Reading an antibody interface with a bacterial DUF1330 protein

The starting design is an antibody Fv set against the helices, strands and loops of a bacterial DUF1330 domain-containing protein. All structures and binding effects here come from computation, not measurement.

Target: MKGYWIAQSDVKDEAGHALYVKAAVEYLKRQGAKTLVVYRGRYEVVEGAPRSRQLVQEFPDYETALAAYHSEEYREIRKLRADTADVDLVIVEGVAPLL

Starting design: VH: EVQLVESGGGLIQPGGSLRLSCVVSGFTISDYEMSWIRQAPGKGLEWVSVIESDGLTSYADSVKGRFTISRDSSQNTLYLQMNSLRAEDTAVYYCARIGSGDFAWGQGTLVTVSS VL: DIQMTQSPSPLSASVGDRVTITCQASQDVFRFVNWYQQKPGKAPKLLIHDANKLEAGVPSRFSGSGSGTDFTFTISSLQPEDIATYYCQQYFLPPWTFGGGTKVEIK

Numbering runs sequentially along each chain. HC and LC mark the antibody's heavy and light chains; unmarked residues belong to the target.

LC Phe30, Phe32, Phe92 and Leu93 cover a largely hydrophobic patch that includes Ala18, Val21, Val25 and Val38. Salt bridges join HC Glu33 to Arg40, HC Glu52 to Arg53, and LC Asp28 to Lys29. Each mutant is built from and compared with the reference, the best design so far.

1. Is binding predicted to rise after LC D28W, F30W and Y91W? No, it falls sharply. The mutant cannot be placed reliably, so its contacts are unknown. Losing the Lys29 salt bridge while adding three bulky rings is a possible cause.

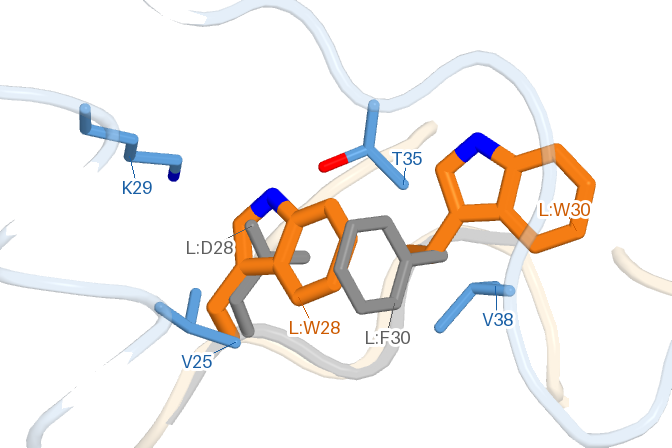
LC F30W and D28W, overlaid on the earlier pose near Val25, Lys29, Thr35 and Val38, with old side chains gray, new ones orange and target residues blue. These views use one predicted model apiece and draw its polar contacts as dashes; some don't hold up in repeat predictions, and the text doesn't count them.

2. How does predicted affinity change with LC D28Q, L93F, P94R and W96V? It drops steeply, and no dependable pose emerges. The original residues touch Lys29, Ala18, Val21, Glu14 and Arg40, so much of the interface is altered at once.

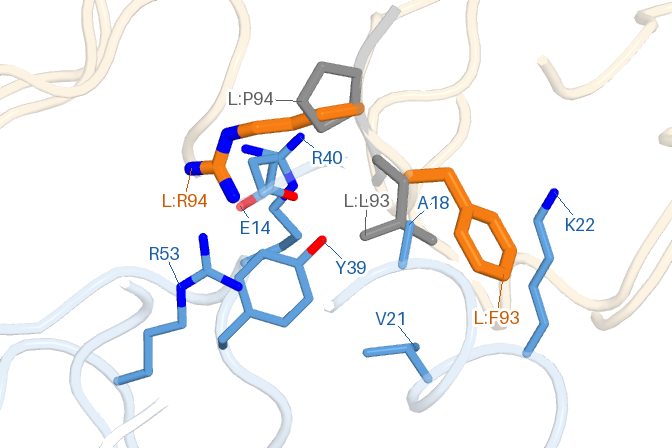
LC L93F and P94R near Glu14, Ala18, Val21 and Arg40.

3. Would a mutant with HC G101N plus LC L93G and P94Y outcompete the reference? No, it is predicted to lose. LC Tyr94 hydrogen-bonds to Arg40 and HC Asn101 grazes Arg42, but LC Gly93 has no side chain to cover Ala18 and Val21. HC Leu56 also leaves Glu14. The lost hydrophobic cover may outweigh the new bond.

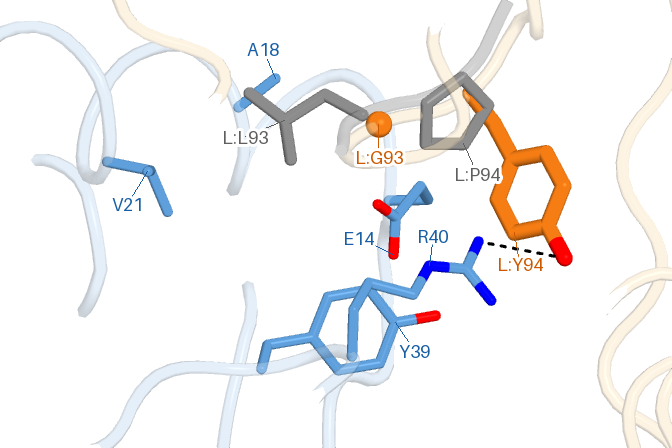
LC P94Y and L93G near Glu14, Ala18, Val21 and Arg40.

4. Does HC D54Y with LC F30W, Y91W and L93I improve or worsen modelled binding? It worsens it. HC Tyr54 reaches Ser52, and both tryptophans keep their predecessors' partners. LC Ile93 holds Val21 but loses Ala18, and LC Phe32 leaves Gly41. With LC Phe92 gaining contacts too, the decline has no clear explanation.

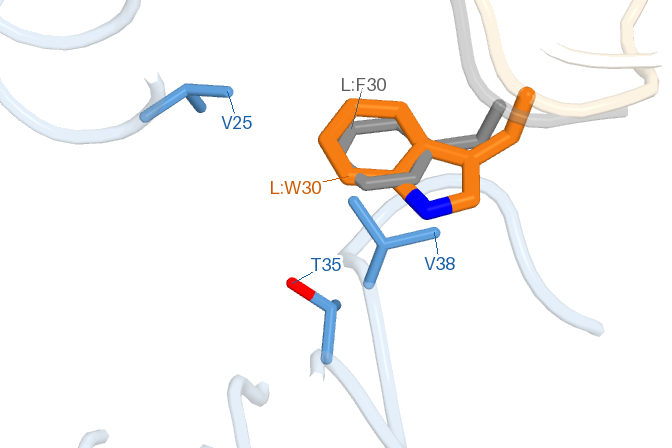
LC F30W beside Val25, Thr35 and Val38.

5. Is binding expected to rise after HC E52Y and I98Y with LC F30M and P94K? No, it falls heavily, with no trustworthy pose. HC Tyr52 cannot replace the salt bridge to Arg53, and LC Met30 lacks the ring that lay over Val25 and Val38; either might contribute.

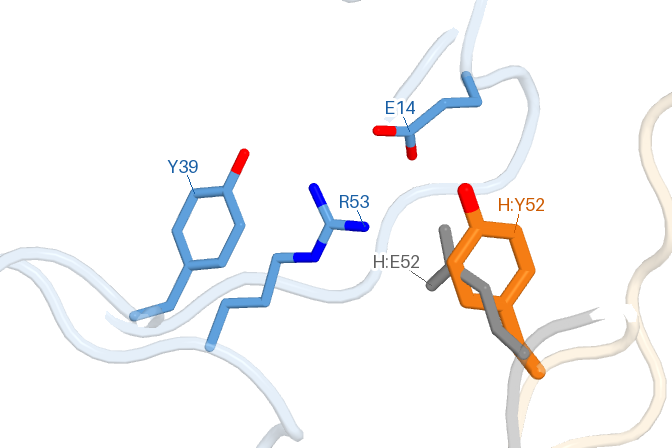
HC E52Y near Glu14, Tyr39 and Arg53.

6. What happens to predicted affinity with HC D54R and S58A plus LC W96I? It rises, and this mutant becomes the reference. HC Asp54 had no lasting contact, whereas arginine forms a salt bridge with Asp10, hydrogen-bonds to the Val11 backbone and rests against Ser52. LC Ile96 gives up Arg40, which LC Tyr91 and Phe92 engage more closely, and HC Ala58 drops a faint Glu14 contact. A long cation suiting Asp10 is the likeliest reason, though it is not tested alone.

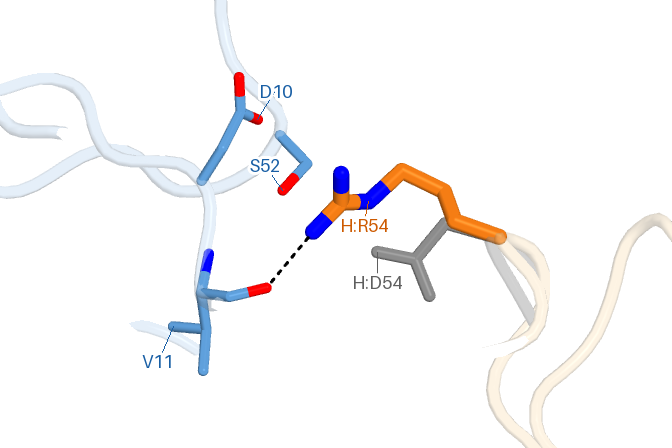
HC D54R beside Asp10, Val11 and Ser52.

7. Would adding HC L56I, G99D and G101N with LC P94Y outcompete the reference? Yes, it is predicted to, and all four mutations carry into the new reference. LC Tyr94 keeps proline's Glu14 contact and adds a hydrogen bond to Arg40, although LC Phe92 loses its backbone bond there. HC Ile56 loosens on Val11 and Lys12 and leaves Glu14, which HC Ala58 now meets. HC Asp99 and Asn101 only skim Arg40 and Arg42. Tyrosine may pay off here because, unlike in mutant 3, LC Leu93 remains, but other differences could matter.

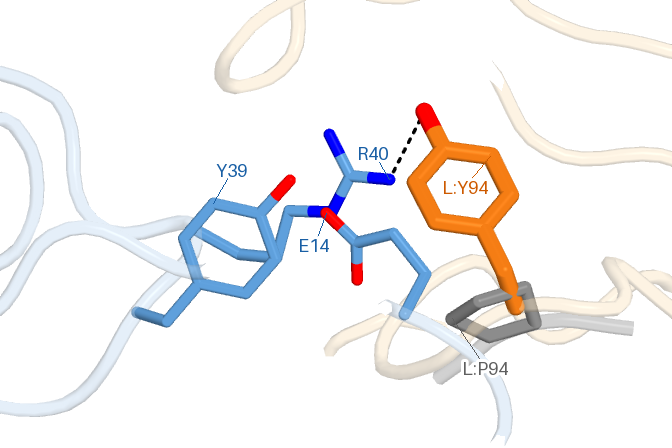
LC P94Y near Glu14, Tyr39 and Arg40.

8. Do HC E52W, I56K and N101K with LC F92M help or hurt predicted binding? They hurt it. HC Trp52 forfeits the Arg53 salt bridge, and HC Lys56 pairs with Glu14 but sits near the like-charged Arg53. HC Lys101 still skims Arg42, while LC Met92 trades Val21 for Tyr39. The new ion pair apparently cannot offset these changes.

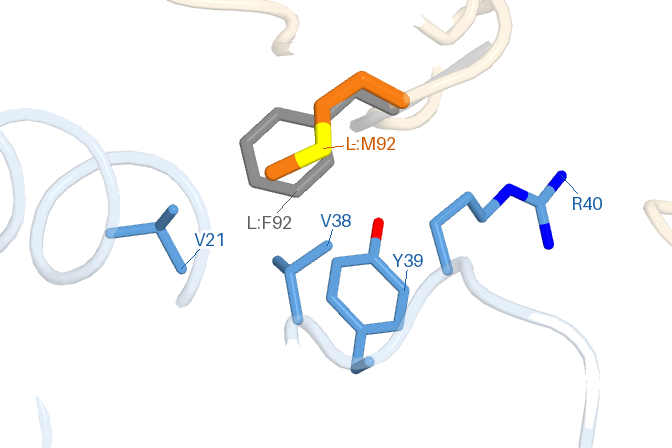
LC F92M near Val21, Val38, Tyr39 and Arg40.

9. Does computed binding rise after HC R54K and D99K with LC D28G and L93F? No, it falls. HC Lys54 keeps the Asp10 salt bridge but loses the hydrogen bonds to Val11 and Ser52, suggesting that arginine offers more than charge. LC Gly28 abandons Val25 and Lys29, LC Phe93 exchanges Ala18 for Lys22, and HC Lys99 holds nothing steadily.

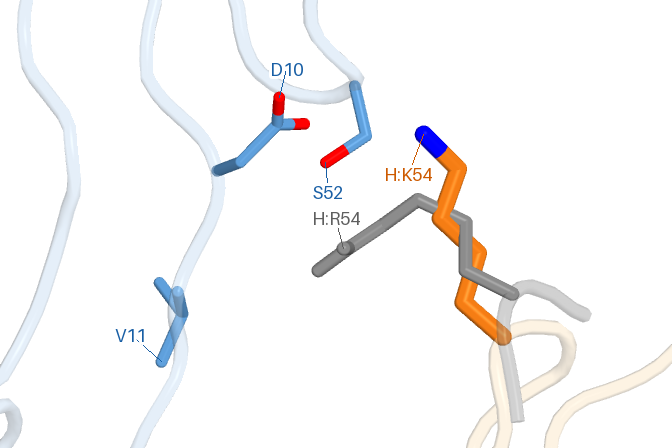
HC R54K beside Asp10, Val11 and Ser52.

10. How does predicted affinity respond to HC E52V with LC F30Y and F32Y? It declines. LC Tyr30 and Tyr32 add hydrogen bonds to Thr35 and the Gly41 backbone, but the former leaves Val25, and HC Val52 cannot pair with Arg53. The added bonds seem not to repay those losses.

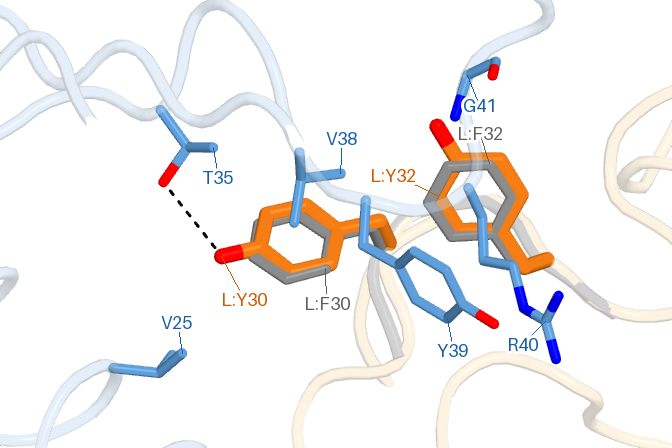
LC F32Y and F30Y near Val25, Thr35, Val38, Arg40 and Gly41.

11. Would HC R54K and I56E with LC F30L and Y94R beat the reference? No, this mutant is expected to lose badly. LC Arg94 pairs with Glu14 but lies near Arg40 and Arg53, where repulsion is likely. HC Lys54 retains only Ser52, HC Glu56 finds no partner, and LC Leu30 merely brushes Val25 and Thr35. The bridge from HC Glu52 to Arg53 also breaks.

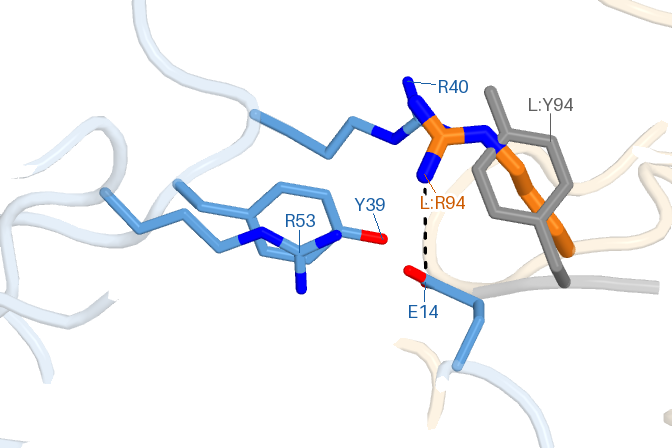
LC Y94R among Glu14, Tyr39, Arg40 and Arg53.

12. Do HC S53W and N101K with LC Y94L and I96L improve or worsen modelled binding? They worsen it. LC Leu94 still touches Glu14 but has no hydroxyl to bond with Arg40, a plausible cost. HC Trp53 reaches Ser52, LC Leu96 grazes Arg40, and HC Lys101 loses Arg42. HC Arg54 gains a bridge to Glu14 while nearing the like-charged Arg53.

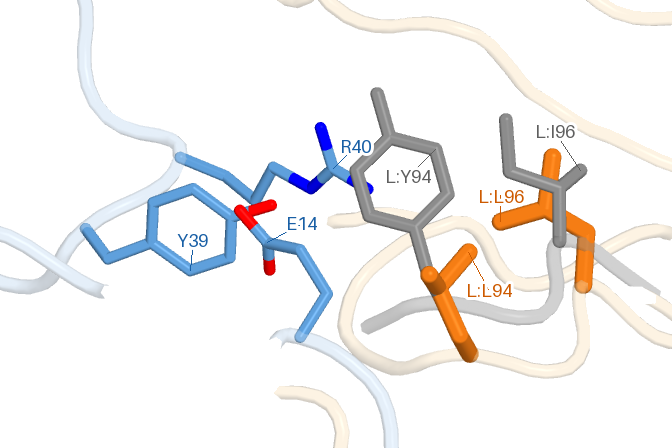
LC Y94L and I96L near Glu14, Tyr39 and Arg40.

13. Is binding predicted to rise after HC A58R and S100F with LC Y91D and L93V? No, it plunges, and the pose is too uncertain to read. Two small HC residues become bulky, while the LC loses a ring against Arg40 and shortens its reach toward Ala18 and Val21. The cause cannot be singled out.

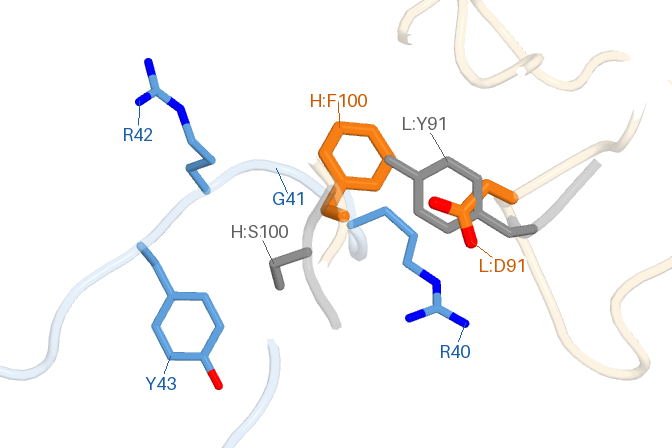
HC S100F and LC Y91D, overlaid on the earlier pose near Arg40, Gly41, Arg42 and Tyr43.

14. What do LC F30Y, F92W and L93Q do to predicted affinity? They lower it greatly. LC Tyr30 again leaves Val25, LC Trp92 shifts from Val21 toward Tyr39 and Arg40, and polar LC Gln93 keeps only Ala18. Uncovering both helical valines probably explains much of the drop.

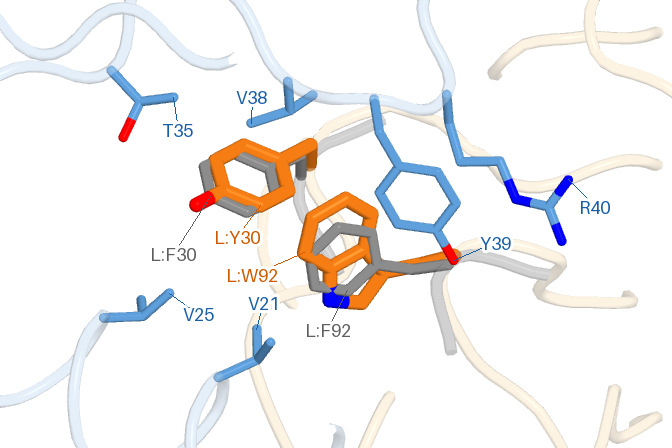
LC F92W and F30Y near Val21, Val25, Val38, Tyr39 and Arg40.

15. Would HC E33D and I56D with LC F32Y outcompete the reference? No, they are predicted to leave it far weaker. HC Asp33, one carbon shorter than glutamate, loses the Arg40 salt bridge, and HC Glu52 loses Arg53 too. HC Asp56 only grazes Val11, and LC Tyr32 leaves Gly41. Reach appears to matter as well as charge.

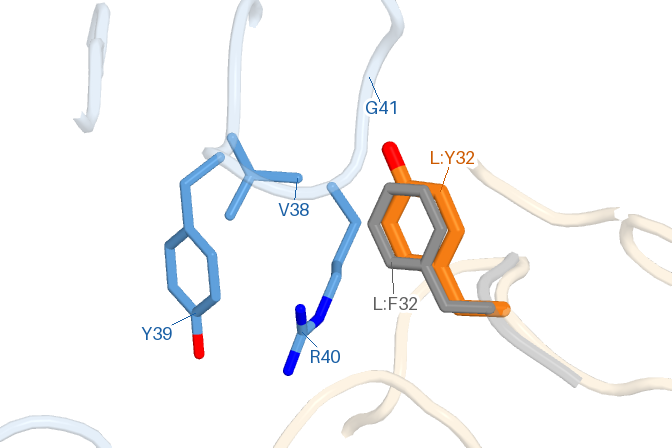
LC F32Y near Val38, Tyr39, Arg40 and Gly41.

16. Do HC I56L and S100R with LC F30V and Y91H strengthen or weaken computed binding? They weaken it markedly. HC Leu56 regains Val11, Lys12 and Glu14, HC Arg100 bonds to the Tyr39 backbone, and LC His91 bonds to Arg40. However, LC Val30 loses Val25, Thr35 and Val38, and LC Tyr94 loses its Arg40 bond. Gains elsewhere seem unable to replace that hydrophobic cover.

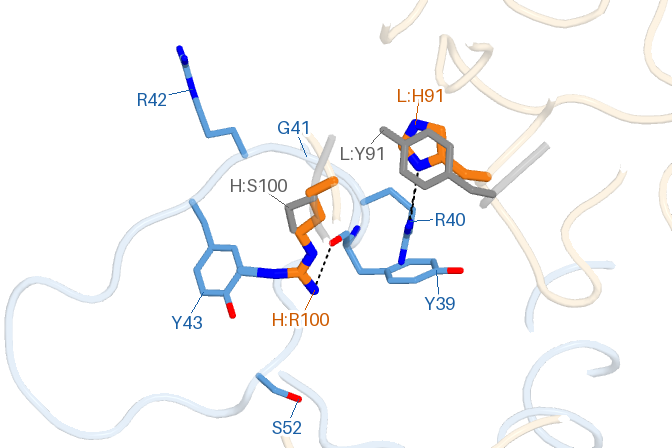
HC S100R and LC Y91H near Tyr39, Arg40, Arg42 and Tyr43.

17. Is binding expected to rise after HC D99E with LC Q27K, Y91S and F92R? No, it falls steeply, and no reliable pose is found. The LC loses rings that lay against Arg40, Val21 and Val38 and puts a lysine where glutamine met Lys22, all plausible liabilities.

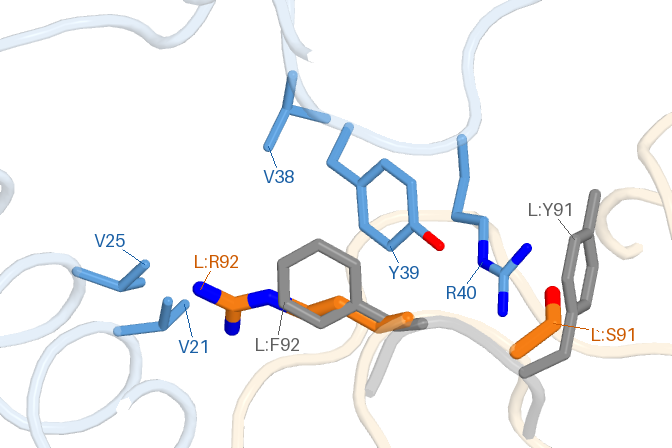
LC F92R and Y91S, overlaid on the earlier pose near Val21, Val38 and Arg40.

The best design is mutant 7, carrying HC D54R, L56I, S58A, G99D and G101N with LC P94Y and W96I. Its interface is confidently modelled, and its predicted binding far exceeds that of the start.

Final design: VH: EVQLVESGGGLIQPGGSLRLSCVVSGFTISDYEMSWIRQAPGKGLEWVSVIESRGITAYADSVKGRFTISRDSSQNTLYLQMNSLRAEDTAVYYCARIDSNDFAWGQGTLVTVSS VL: DIQMTQSPSPLSASVGDRVTITCQASQDVFRFVNWYQQKPGKAPKLLIHDANKLEAGVPSRFSGSGSGTDFTFTISSLQPEDIATYYCQQYFLYPITFGGGTKVEIK

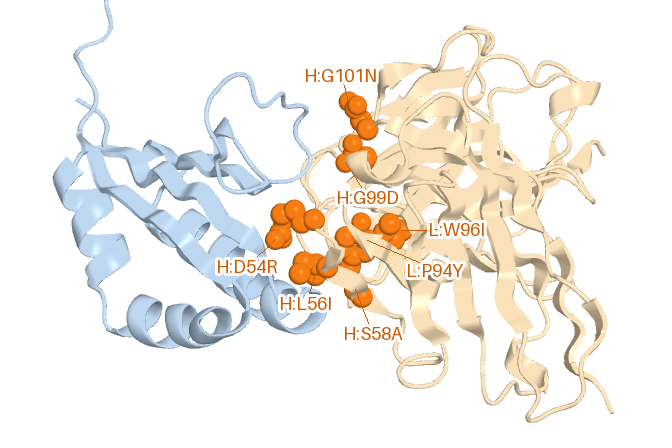
The final complex, with the target pale blue, the binder pale orange and side chains changed from the start as orange spheres.

Because the mutations come in groups, individual preferences remain inferences. The predictions favor hydrophobic cover from LC Phe30, Phe32, Phe92 and Leu93 over Ala18, Val21, Val25 and Val38. Around Arg40 they favor the long acidic HC Glu33, the ring of LC Tyr91 and the hydrogen-bonding LC Tyr94. They also favor acids at HC 52 and LC 28, facing Arg53 and Lys29, and arginine at HC 54 to engage Asp10, Val11 and Ser52 together. They argue against small or polar residues over the valines, shortening or removing the bridging acids, and cations at HC 56 or LC 94, where reaching Glu14 also means approaching the target's arginines.